# A nanobody against an S100-type calcium-binding protein

A methionine stands out on one helix of the target, an S100/CaBP-9k-type calcium-binding protein from Euacanthomorphacea fish, with oily and charged side chains nearby. Every structure and outcome described here is computed, and none is measured.

The target sequence is: MVSADSVPQYSELELAINMFVTEFHKAADNGATMNTTQFQTLVSKQMPAVAKTVENEEGLGQVLNQMQVESGQNISFGNFWNLINKQAVQVFSTMLKEKSVKCHCLLQ

The starting nanobody is: EVQLVESGGGLVQPGGSLRLSCAASGVTSDYYAMGWFRQAPGKGREFVATHRNLGGIGRTNYADSVKGRFTISRDNAGNSVYLQMNSLRAEDTAVYYCLFLRLDFLTLLPVDDYWGQGTQVTVSS

Numbering runs sequentially along each chain, without an antibody scheme. The methionine is target M19, which initially meets the binder's CDR1 and CDR3 loops. Each round mutates the incumbent, meaning the best design so far.

1. Would you expect F105L, in CDR3, to destabilise the complex? No, the complex is predicted to be more stable. Leucine gives up phenylalanine's contacts with target M19 and F80 but keeps F20, E23, M47 and Q46, including the backbone hydrogen bond to Q46. Binder L106 now reaches target F80 and I84, so the smaller side chain may let the loop settle better. F105L is carried forward.

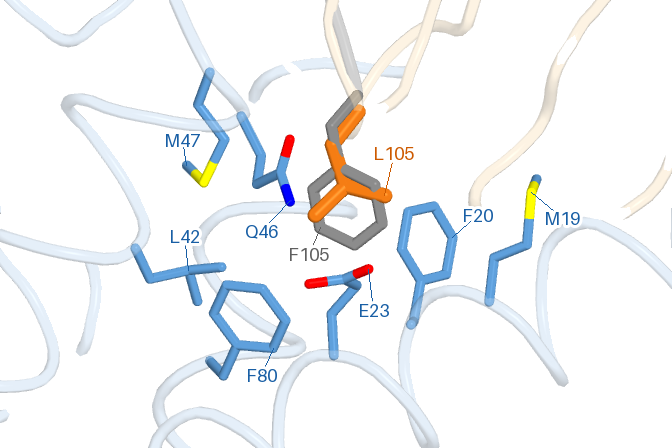
F105L among target M19, F20, Q46 and M47, with the old side chain gray, the new one orange and target residues blue. Throughout, dashed lines are the polar contacts of just the one model drawn; a bond that most other predictions lack is treated as absent in the text.

2. Briefly: what does L99M, in CDR3, do for binding? Next to nothing, by prediction. Leucine makes no lasting contact with the target, and methionine only grazes target C105, probably too lightly to matter. The incumbent stays.

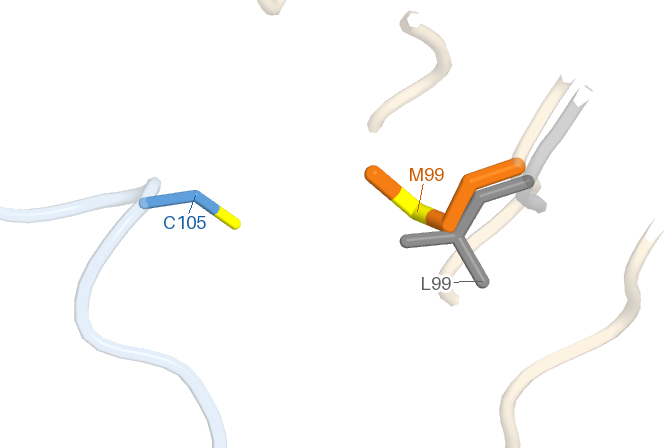
L99M beside target C105.

3. Would Y31H in CDR1, G56P in CDR2 and L105F in CDR3 together hurt the binder's grip? Yes, predicted binding is far weaker, and no reliable pose emerges. The mutations remove a tyrosine that lies against target M19 and Q46 and hydrogen-bonds to E23, stiffen a non-contacting loop position, and undo round 1. The blame cannot be divided among them, and all are dropped.

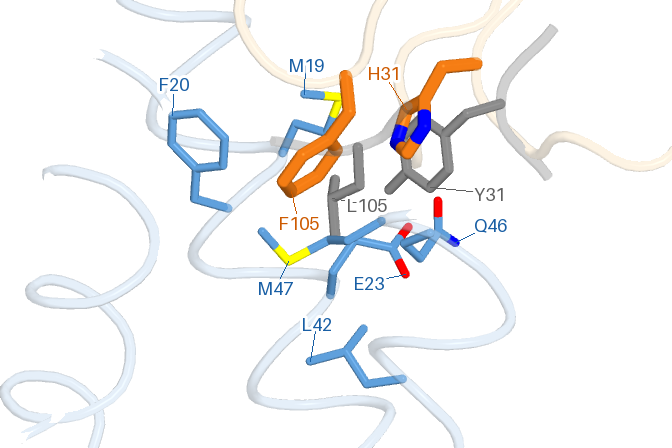
L105F and Y31H with target M19, F20, E23, Q46 and M47.

4. Is R59M, in CDR2, an upgrade over the incumbent? No, it is a predicted downgrade. Methionine preserves the packing against target L15 but cannot reproduce arginine's salt bridge to E12 or its hydrogen bond to the Y10 backbone. The polar tip seems to be worth having, and R59 stays.

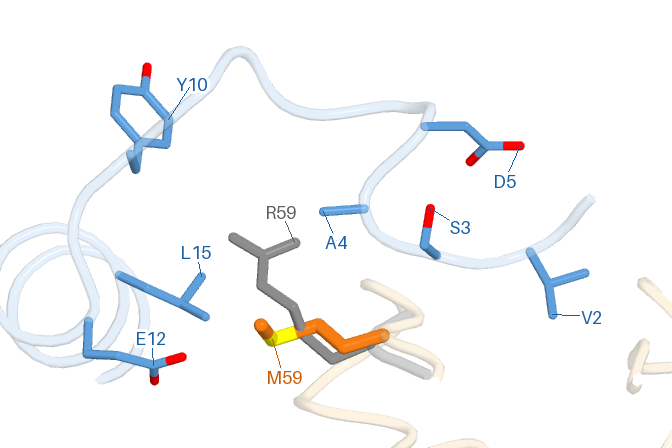
R59M near target Y10, E12 and L15.

5. Does P110L, in CDR3, strengthen the binder's hold? Yes, modelled binding strengthens. Leucine only brushes target L106, where proline rests against it, so direct contact does not explain the gain. The pose moves: binder L103 meets target M19 and binder L106 meets V50, while binder D30 leaves Q46. Removing proline's backbone constraint may allow this rearrangement. The variant becomes the incumbent.

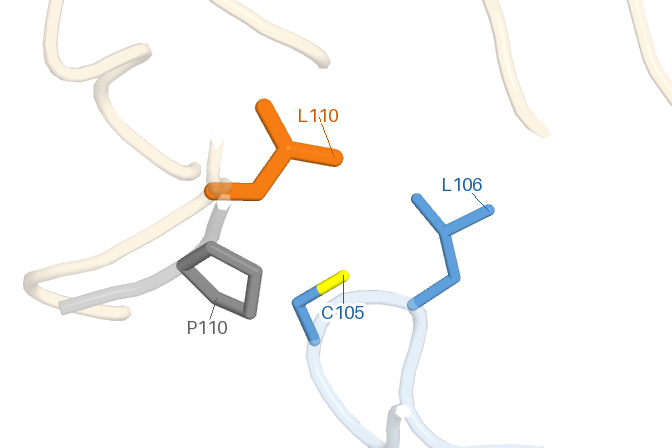
P110L beside target C105 and L106.

6. Does L105H, in CDR3, gain or lose affinity? It loses a great deal of predicted affinity, and the variant cannot be placed with confidence. Leucine here nestles among target M19, F20, E23, Q46 and M47. Histidine's polar ring plausibly gives up water there without finding suitable partners. L105 is retained.

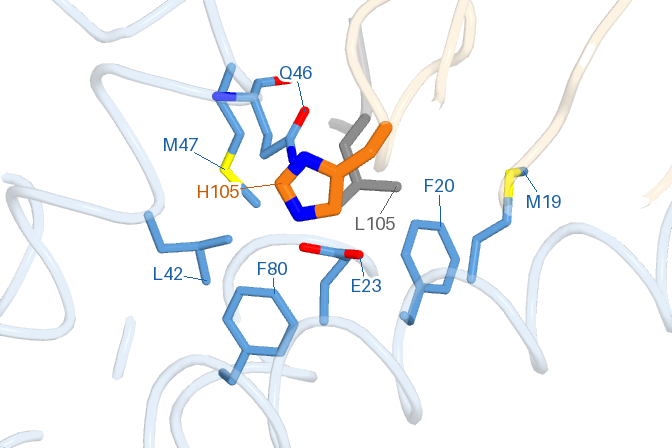
L105H laid onto the earlier design's pose, among target M19, F20, Q46 and M47.

7. Would you expect T107R, in CDR3, to destabilise the complex? Yes, the complex is likely destabilised, according to the prediction. Threonine sits against target Q87, whereas arginine lies against A49 and forms no salt bridge. A long, charged side chain seems a poor trade for the compact one, so T107 stays.

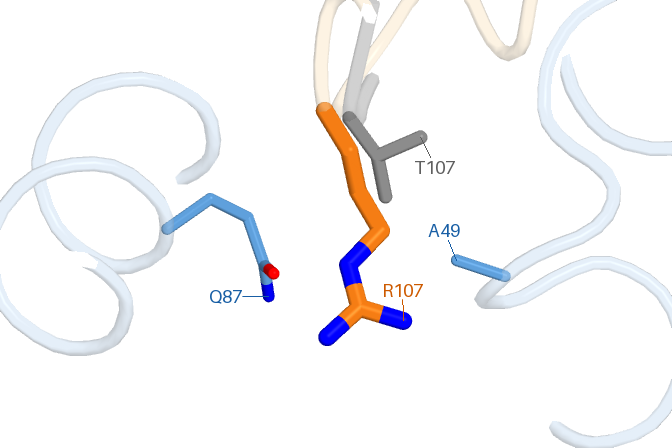
T107R with target A49 and Q87.

8. Briefly: L108S, in CDR3, and binding? Predicted binding is severely impaired. Leucine leans on target F20, but serine makes no sustained contact. The pose also shifts, undoing the contacts with target M19 and V50 gained in round 5. Serine is probably too short to support this side of the loop, and it is discarded.

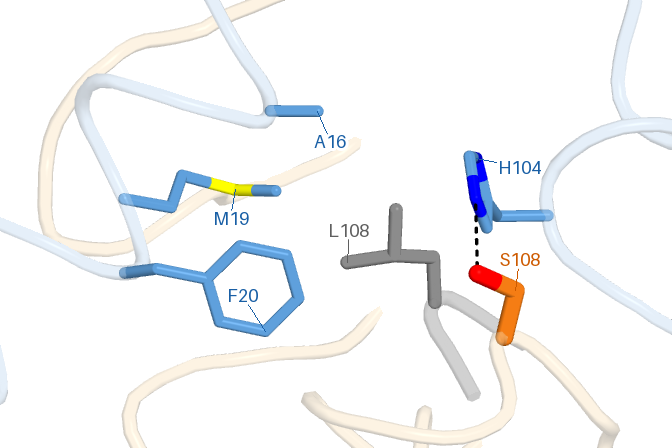
L108S near target A16, M19 and F20.

9. Would L105Y, in CDR3, hurt the binder's grip? Yes, the modelled grip is much weaker, with no dependable pose. Tyrosine replaces the leucine lodged beside target M19, F20 and M47. Phenylalanine fits there in the starting design, so ring size alone is an unlikely explanation. As with histidine, burying a polar group may be the cost. The incumbent stands.

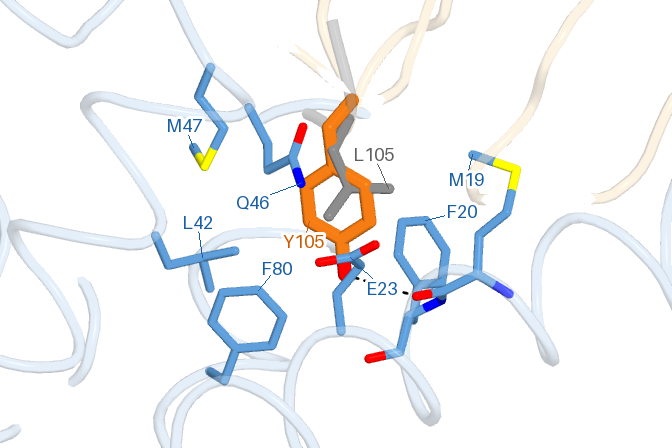
L105Y with target M19, F20, M47 and F80.

10. Is L108Q, in CDR3, an upgrade over the incumbent? Yes, it is a predicted upgrade. Glutamine keeps leucine's contact with target F20 and adds A16. Set beside serine, this suggests that the position needs reach more than oiliness: glutamine's methylenes can pack while its amide may stay solvated. L108Q is carried forward.

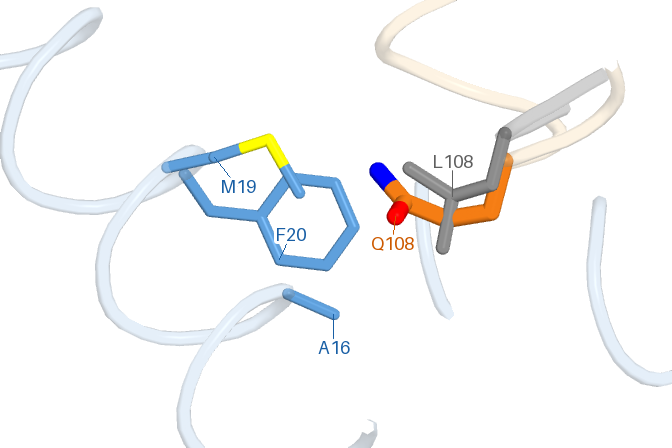
L108Q near target A16, M19 and F20.

11. Does R102D, in CDR3, strengthen the binder's hold? No, computed binding gets far weaker, and the pose becomes uncertain. Arginine hydrogen-bonds to the backbone of target K45 and lies against P48. Aspartate is shorter, oppositely charged and unable to donate that bond, any of which could matter. R102 stays.

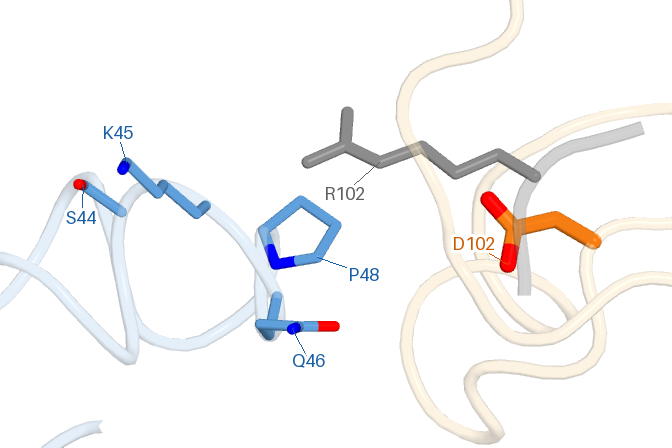
R102D by target K45, Q46 and P48.

12. Does D30M, in CDR1, gain or lose affinity? It loses heavily in predicted affinity. Aspartate sits near the like-charged target E23 but forms salt bridges with K26 and K45. Methionine offers only packing on Q46, and binder R102 loses its bond to the K45 backbone. Attraction to the lysines apparently outweighs the repulsion, and D30 is retained.

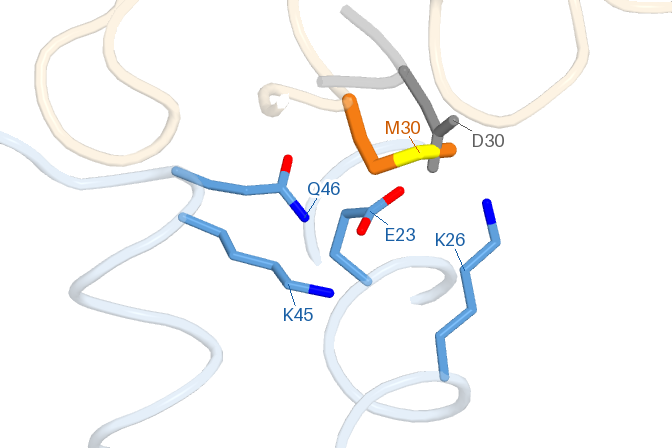
D30M among target E23, K26, K45 and Q46.

13. Would you expect T50L, in CDR2, to destabilise the complex? No, predicted stability stays about the same. Threonine touches target L107, near the chain's end, while leucine holds no persistent contact. That peripheral touch seems to contribute little. The incumbent is unchanged.

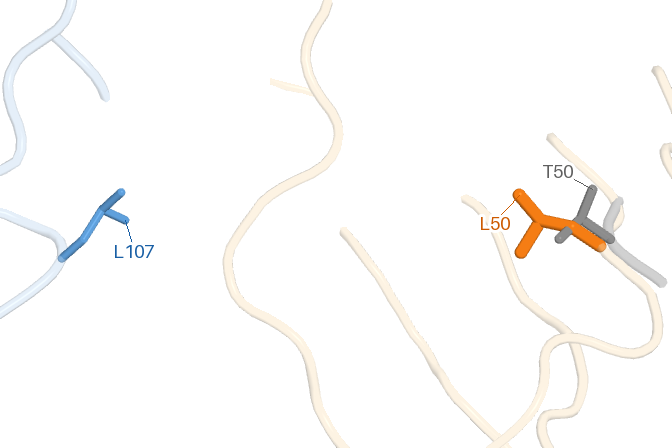
T50L near target L107.

14. Briefly: L103N, in CDR3, and binding? Modelled binding is impaired. Leucine rests on target M19, whereas asparagine merely skims M19 and Q46, and binder L106 loses target V50. A small amide is probably a poor cover for methionine's nonpolar surface. L103 stays.

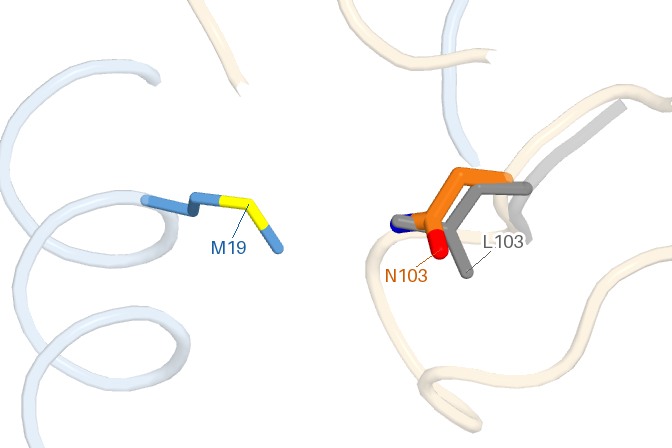
L103N beside target M19.

15. Would S29E in CDR1, I57F in CDR2 and L105I in CDR3 together hurt the binder's grip? No, they are predicted to improve it. Glutamate loses serine's hydrogen bond to target Q46, phenylalanine adds V7 to the contacts with Y10 and L15, and isoleucine keeps leucine's partners. The pose shifts, bringing binder V111 onto target P48 and taking binder Q108 off F20. Wider packing may help, but no mutation can be credited alone. All are carried forward.

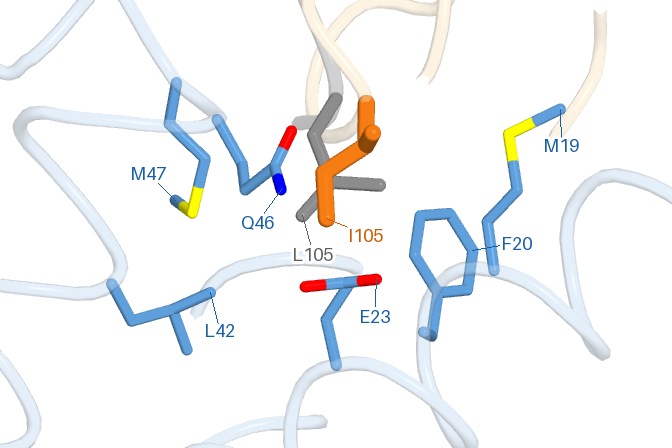
L105I among target M19, F20, E23, Q46 and M47.

16. Is L103F, in CDR3, an upgrade over the incumbent? No, the prediction makes it a downgrade. Phenylalanine packs against target M19 as leucine does, but binder I105 loses target F20. The larger ring may nudge its neighbour out of place. Together with round 14, this suggests that both size and nonpolar character matter here. L103 is kept.

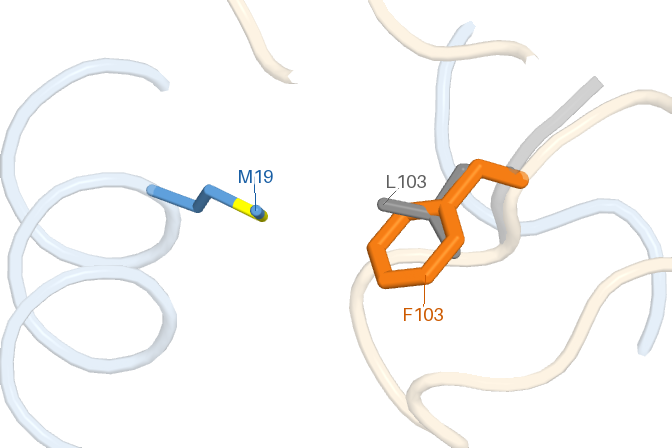
L103F beside target M19.

The best design is the one from round 15, with far better predicted binding than the start and a confidently modelled interface. It carries S29E, I57F, F105I, L108Q and P110L.

Its sequence is: EVQLVESGGGLVQPGGSLRLSCAASGVTEDYYAMGWFRQAPGKGREFVATHRNLGGFGRTNYADSVKGRFTISRDNAGNSVYLQMNSLRAEDTAVYYCLFLRLDILTQLLVDDYWGQGTQVTVSS

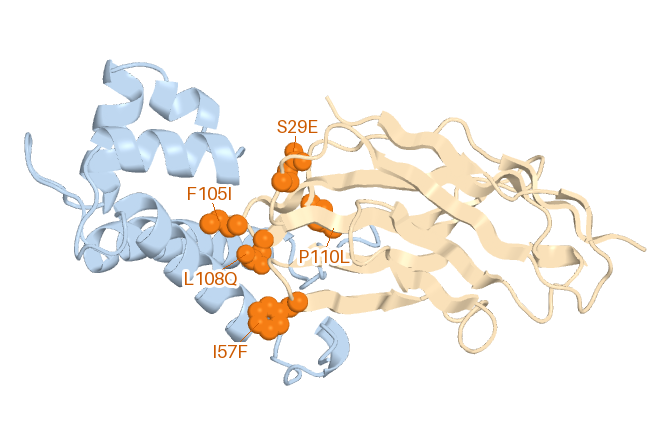
The final complex, with the target pale blue, the binder pale orange and side chains that differ from the start as orange spheres.

What does this target want from a binder? The predictions favor a nonpolar CDR3 core. Binder position 105 suits leucine or isoleucine, seated among target M19, F20 and M47 with its backbone bonded to Q46. Position 103 suits leucine over target M19, and binder L106, though never mutated, covers target M47, L83 and I84. Alongside, the predictions prefer threonine at 107, a side chain with glutamine's reach at 108, and leucine over proline at 110.

Around that core, they favor charged partners: binder D30 by the target's lysines, R59 at the backbone of target Y10, and R102 at the backbone of target K45. Binder Y31 and F57 extend the packing, although neither is tested alone. The changes to avoid are polar rings at 105, asparagine or phenylalanine at 103, arginine at 107, serine at 108, and removing or reversing the charges at 30, 59 and 102.